User: The target is carbonic anhydrase: MVSGKFGTVINCIDGRTQLPVSNWIKENYSVDYVDTITEPGPDKVFLEANIEKIEQIKSKILISIKAHNSTLIVIAGHHDCAANPISKDEHLIQIRTSISLIKSWNLPVKVMGLWVNDQWKVQLVDE
The starting design is a 72-residue minibinder: SQLEQATKRLKRLVERAEEKGMTPKMLETIIEQLNLLKAMREAARRGGESSPEFQKLKKTFEALDDKLEGMI

The two are predicted to dock like this:
């Protein structure tokens, strides 16, 4: 049994996003710790219909919920992503679509999206 | 650009779909449109947005826009 409040994030492997995203979540959602799952281009990964990859990510999310009582799942996309070199608008569509896919799993958690902009500042993707 | 405009129109439709309540059929359509945006980008790189290849893909994308809007 762990103490403290946890959230979960699916973030890029890009080191430029790691601390900004984790710090933003801690500051804005009053969690003590952020369980971090990384994928190259996570906003794209959920939409590529690779069932094996999606199940691997989901299993890590379920560990975070079961073992740490995480109440929050965050999907993050970012500017200048080598694995997903598309426009900001297209990133935002992918993030919103990924949120809806994750919500379809009917887990007892809040699901949200974050965008890391060209100033490397974190912005909430509105629902 | 036509690619930018197509992307912005889809973004607005996705926002509306979320407000209404996203269904599995809506998600499937949106994912198809995201794949078309990728193909349109490749076609634009090869022959420009005036190319027959790009314009054919754009027509398919616009039909899916109508399909998605009809679900909202």
């Amino acid at each position: 049994m762990v103490s403290g409040k946890f959230g979960t994030v699916i973030n890029c492997i890009d080191g430029r996003t790691q601390l900004p995203v984790s710090n933003w979540i801690k500051e804005n959602y009053s969690v003590d710790y952020v369980d971090t799952i990384t994928e190259p281009g996570p906003d794209k990964v959920f939409l590529e219909a690779n069932i094996e990859k999606i199940e691997q990510i989901k299993s890590k999310i379920l560990i975070s919920i079961k073992a740490h009582n995480s109440t929050l799942i965050v999907i993050a996309g970012h500017h200048d992503c080598a694995a997903n070199p598309i426009s900001k608008d297209e990133h935002l569509i992918q993030i919103r679509t990924s949120i809806s896919l994750i919500k379809s799993w009917n887990l007892p958690v809040k699901v949200m999206g974050l965008w890391v902009n060209d100033q490397w500042k974190v912005q909430l993707v509105d629902e | 650009s036509q690619l930018e405009q197509a992307t912005k129109r889809l973004k607005r439709l996705v926002e509306r779909a979320e407000e209404k309540g996203m269904t599995p059929k809506m998600l499937e359509t949106i994912i198809e449109q995201l794949n078309l945006l990728k193909a349109m980008r490749e076609a634009a790189r090869r022959g420009g947005e005036s190319s027959p290849e790009f314009q054919k893909l754009k027509k398919t994308f616009e039909a899916l826009d109508d399909k998605l809007e009809g679900m909202i």
How does it sit on the target?

Model: These structures and effects on binding are model predictions, not measurements. Two binder helices lie against the target helix running from D89 to L101. From the first, T7 meets target D89 and E90, L10 meets I93, and V14 meets R96. Salt bridges join binder K11 to target D89, and binder E15 and E18 to R96. Loop residue M22 touches target S100. The second helix contributes L27, I30, I31, L34, L37 and R41.

User: Binder T7 rests against target D89 and E90. What does T7G do?

Model: Predicted binding is much weaker. Glycine only grazes target I93, and binder L27 loses target S100. Removing the side chain probably costs both packing and helix stability.

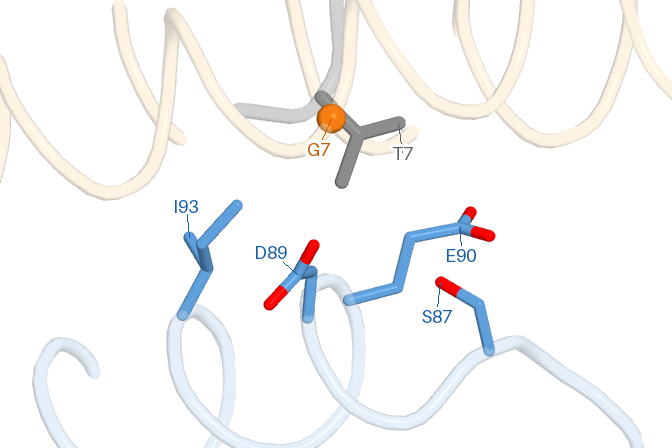
T7G beside target D89, E90 and I93, with the old side chain gray, the new residue orange and target residues blue. Each close-up shows one of several predicted models, with close polar atoms joined by dashes; only those that persist from model to model count as bonds in the text.

User: What about I31F, where the isoleucine touches target L47?

Model: Predicted affinity decreases. Phenylalanine keeps L47 and reaches target T97, but binder L27 leaves target S100. The bulkier ring may disturb the neighbouring fit.

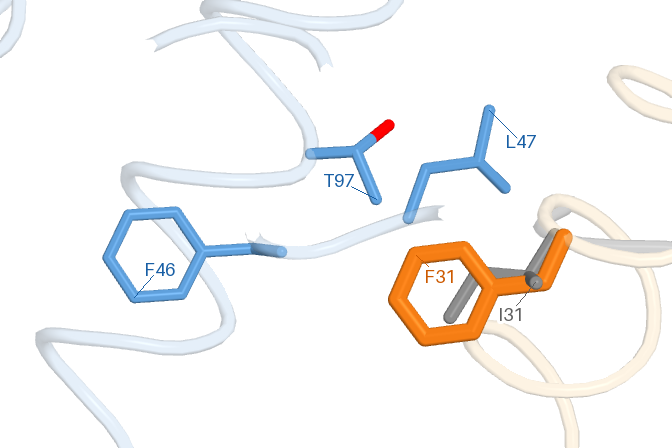
I31F with target F46, L47 and T97.

User: Binder R41 lies against target I86 and forms a salt bridge with E90. How does R41N fare?

Model: The modelled interaction gets weaker. Asparagine makes no lasting contact, and binder L37 also loses E90. A short, neutral side chain apparently cannot replace arginine's reach and charge.

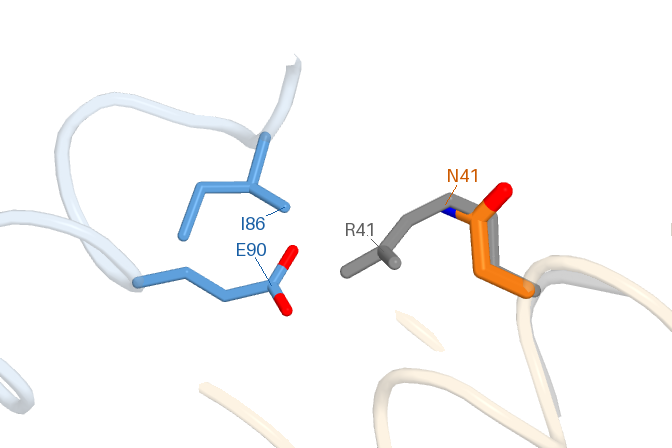
R41N with target I86 and E90.

User: And V14A, at the valine leaning on target R96?

Model: It is predicted to weaken binding. Alanine loses R96 and only brushes target I93, suggesting that a lone methyl group leaves this space underfilled.

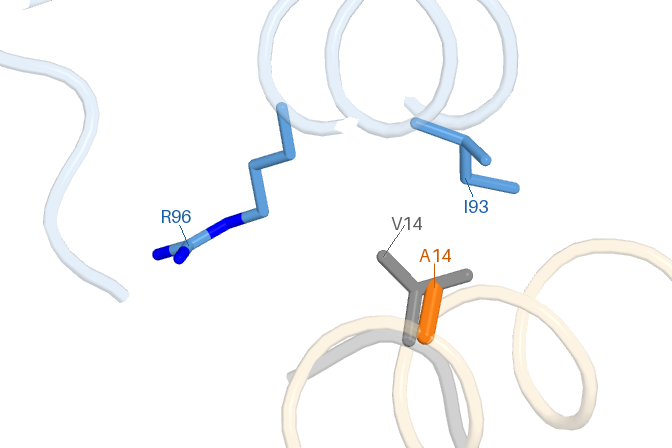
V14A with target I93 and R96.

User: What if T7, against target D89 and E90, is changed by T7E?

Model: Predicted affinity decreases sharply. The mutant cannot be placed reliably on the target, so its contacts are unknown. Repulsion from the two target acids is a plausible cause.

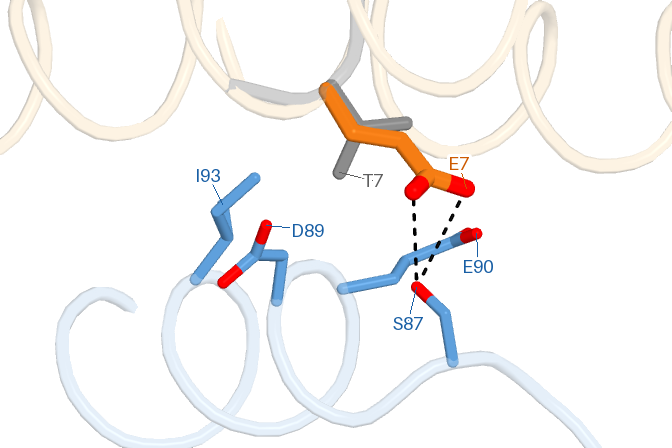
T7E with target S87, D89, E90 and I93.

User: Binder E18 pairs with target R96. What happens with E18K?

Model: The charge reversal is predicted to be damaging. Lysine forms a salt bridge with target D126 instead, which may not make up for placing a positive charge near R96.

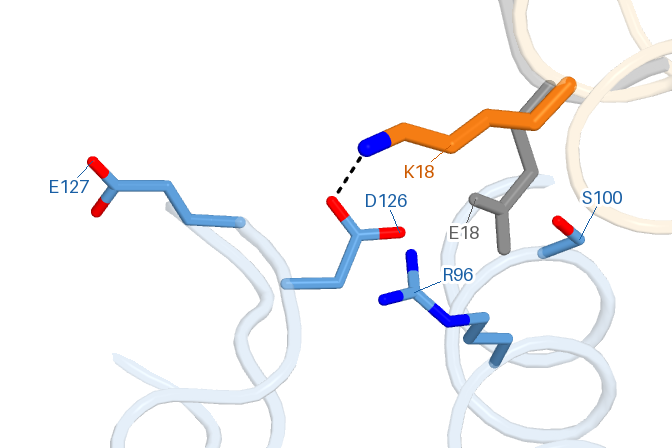
E18K with target R96, D126 and E127.

User: Binder L37 touches target E90. What does L37K do?

Model: It is predicted to be tolerated, with little change, so the starting design remains the baseline. Lysine adds a salt bridge to E90, binder L27 gains target L101, and binder I31 and L34 gain T97. However, binder V14 loses target R96 and M22 loses S100, so gains and losses may cancel.

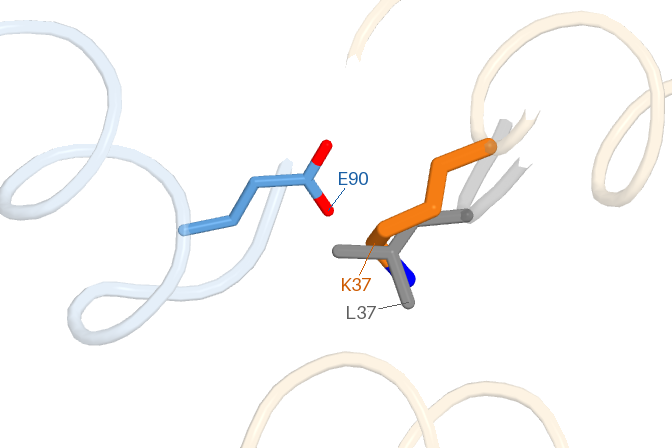
L37K with target E90.

User: How about L27V, where the leucine sits against target S100?

Model: Predicted binding is much stronger, and this mutant becomes the baseline. Valine only skims target T97 and S100, so its contacts do not explain the gain. Perhaps a smaller side chain lets the surrounding surfaces settle together.

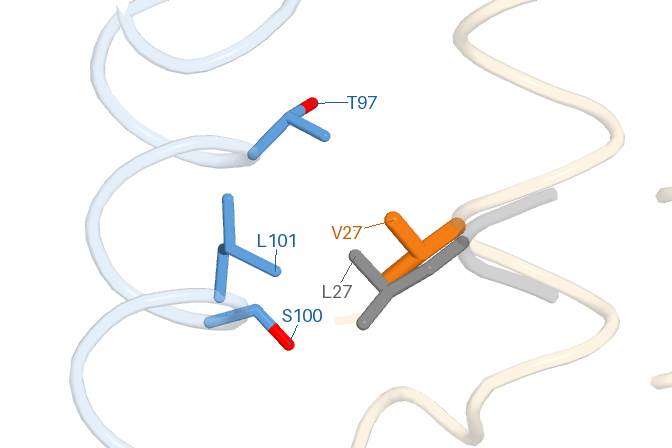
L27V with target T97, S100 and L101.

User: In this baseline, binder L34 contacts target E90, I93 and Q94. What follows from L34K?

Model: The modelled interaction gets far weaker, and no dependable bound arrangement emerges. The likely problem is burying a charge where leucine supplies central hydrophobic packing.

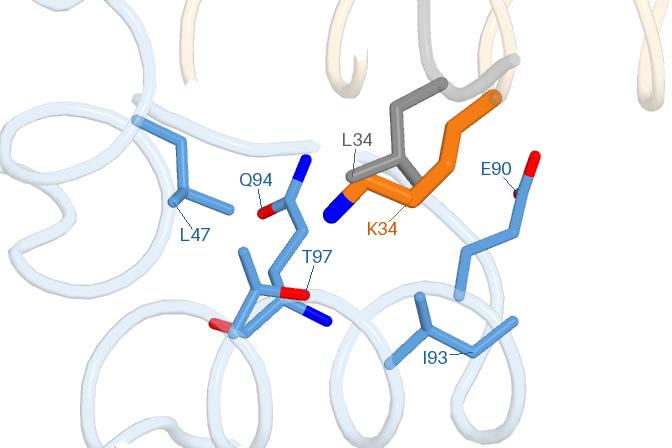
L34K with target E90, I93 and Q94.

User: Binder L37 still rests on target E90. What about L37H?

Model: It is predicted to be very damaging. Histidine keeps that contact and adds a hydrogen bond to E90, so the contacts alone do not account for the loss.

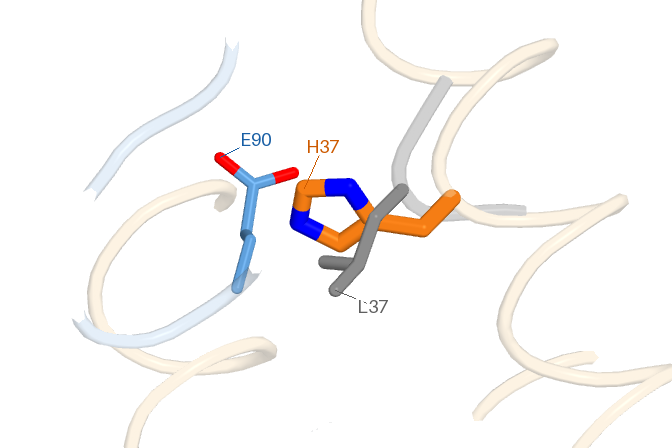
L37H with target E90.

User: And L37K, replacing the same leucine beside target E90, now with L27V present?

Model: Predicted affinity decreases greatly. Lysine again forms the E90 salt bridge, leaving no clear explanation in the contacts. The mutation is tolerated in the starting design, so its effect seems to depend on binder position 27.

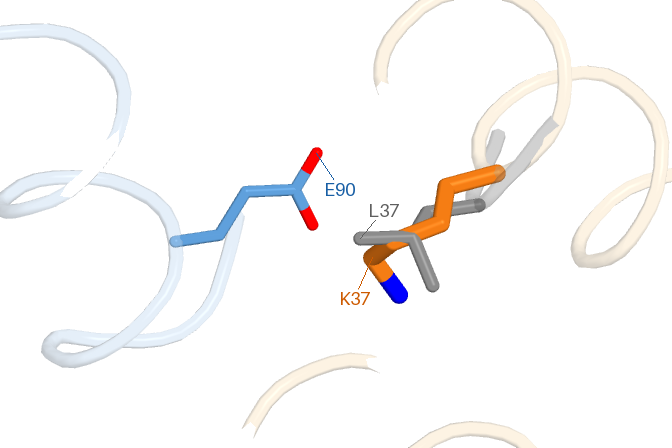
L37K with target E90.

User: What does T7K do to the threonine site beside target D89 and E90?

Model: It is predicted to weaken binding severely. Lysine touches E90 and hydrogen-bonds to target S87, but leaves D89. Binder K38 gains a salt bridge with target E48, while binder E4 comes near the like-charged D89. Taken with glycine and glutamate, this suggests that threonine's compact shape matters more than charge.

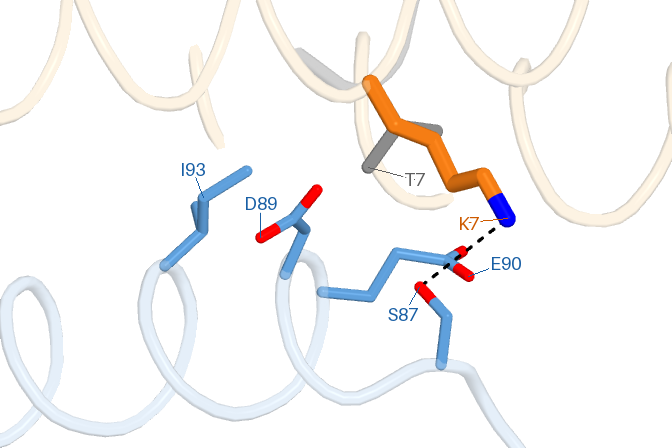
T7K with target S87, D89 and E90.

User: Binder K8 only just reaches target D89. How does K8H fare?

Model: Predicted binding is essentially unchanged, and the baseline stays. Histidine hydrogen-bonds to D89, but at the interface edge such a bond may be worth little more than one to water.

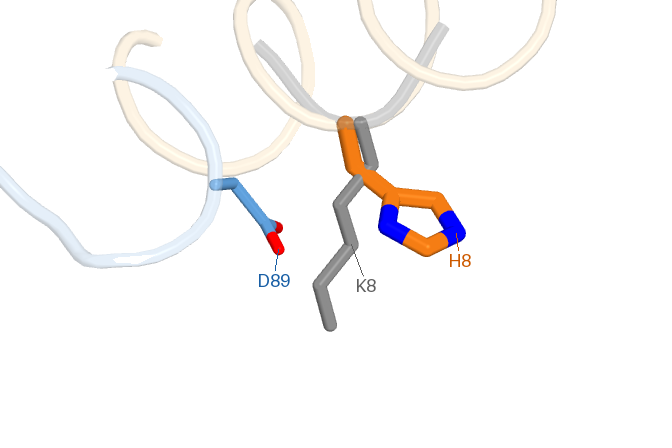
K8H with target D89.

User: Binder L3 has no consistent contact with the target. What about L3H?

Model: Predicted affinity increases, making L3H+L27V the baseline. Histidine lightly touches target E90. A polar residue may suit this acidic edge better, though so faint a contact is thin evidence.

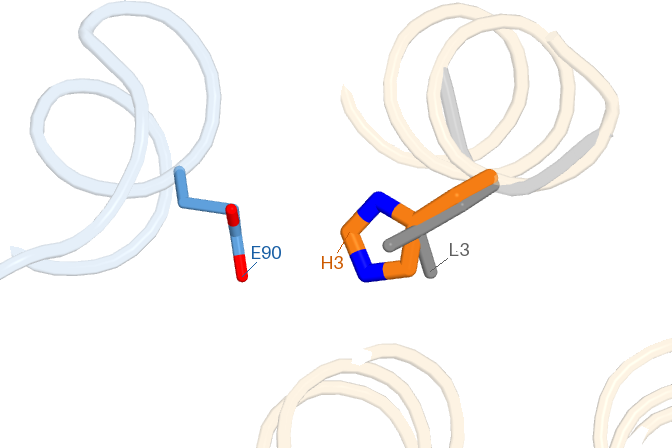
L3H with target E90.

User: Binder I30 lies against target T97. What is the effect of I30Q?

Model: Predicted binding is far weaker. Glutamine hydrogen-bonds to T97, but binder M22 and V27 lose their contacts with that residue, and binder E15 loses its packing against target R96. Isoleucine's hydrophobic bulk probably supports the whole patch.

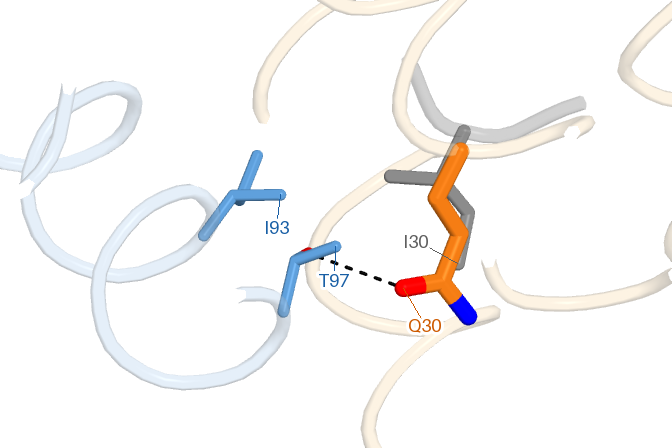
I30Q with target I93 and T97.

User: Binder E18 now touches target R96 and E127, with a salt bridge to R96. What does E18S do?

Model: It is predicted to be advantageous and joins the baseline. Serine only brushes target R96 and D126. Binder V14 gains target I93, while V27 loses target T97 and L37 loses E90. The salt bridge appears dispensable: a small neutral residue may avoid both glutamate's repulsion from target D126 and E127 and lysine's from R96.

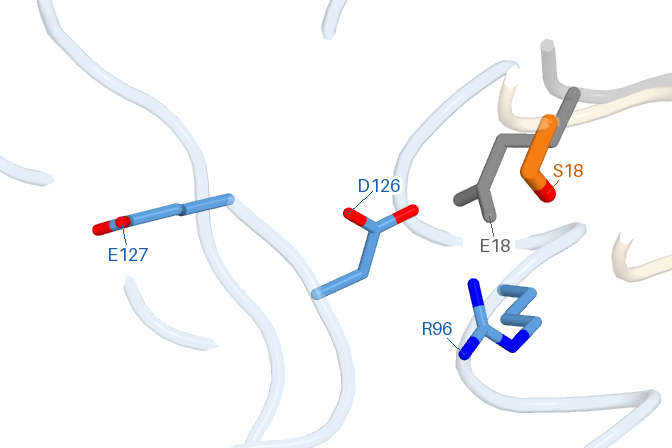
E18S with target R96, D126 and E127.

User: Which design ranks highest overall?

Model: L3H+E18S+L27V, with much stronger predicted binding than the start and a confidently modelled interface: SQHEQATKRLKRLVERASEKGMTPKMVETIIEQLNLLKAMREAARRGGESSPEFQKLKKTFEALDDKLEGMI

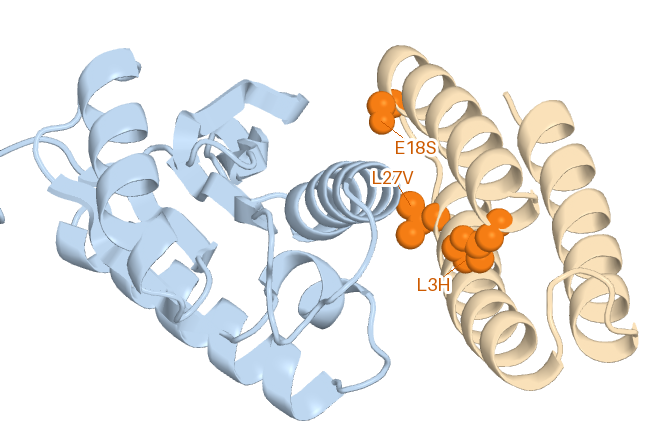
The whole final complex, with the target pale blue, the binder pale orange and the side chains of L3H+E18S+L27V as orange spheres.

User: What does this target want from a binder?

Model: The predictions favor a hydrophobic centre of moderately sized side chains. Binder L10, V14 and L34 cover target I93, I30 meets target T97, I31 meets target L47, and a compact V27 meets target L101. Binder M22 spans target R96, T97 and S100.

At the target's acidic end, they favor threonine at binder position 7, histidine over leucine at 3, and long positive side chains, K11 and R41, paired with target D89 and E90 respectively. Among the mixed charges around target R96, they prefer a small, neutral serine at binder position 18.

They argue against polar or charged replacements at binder positions 30 and 34, an aromatic ring at 31, shorter side chains at 14 and 41, lysine at 18, and glycine or a charge at 7. With V27 present, they also prefer leucine to lysine or histidine at 37, where an added salt bridge or hydrogen bond comes with much weaker predicted binding.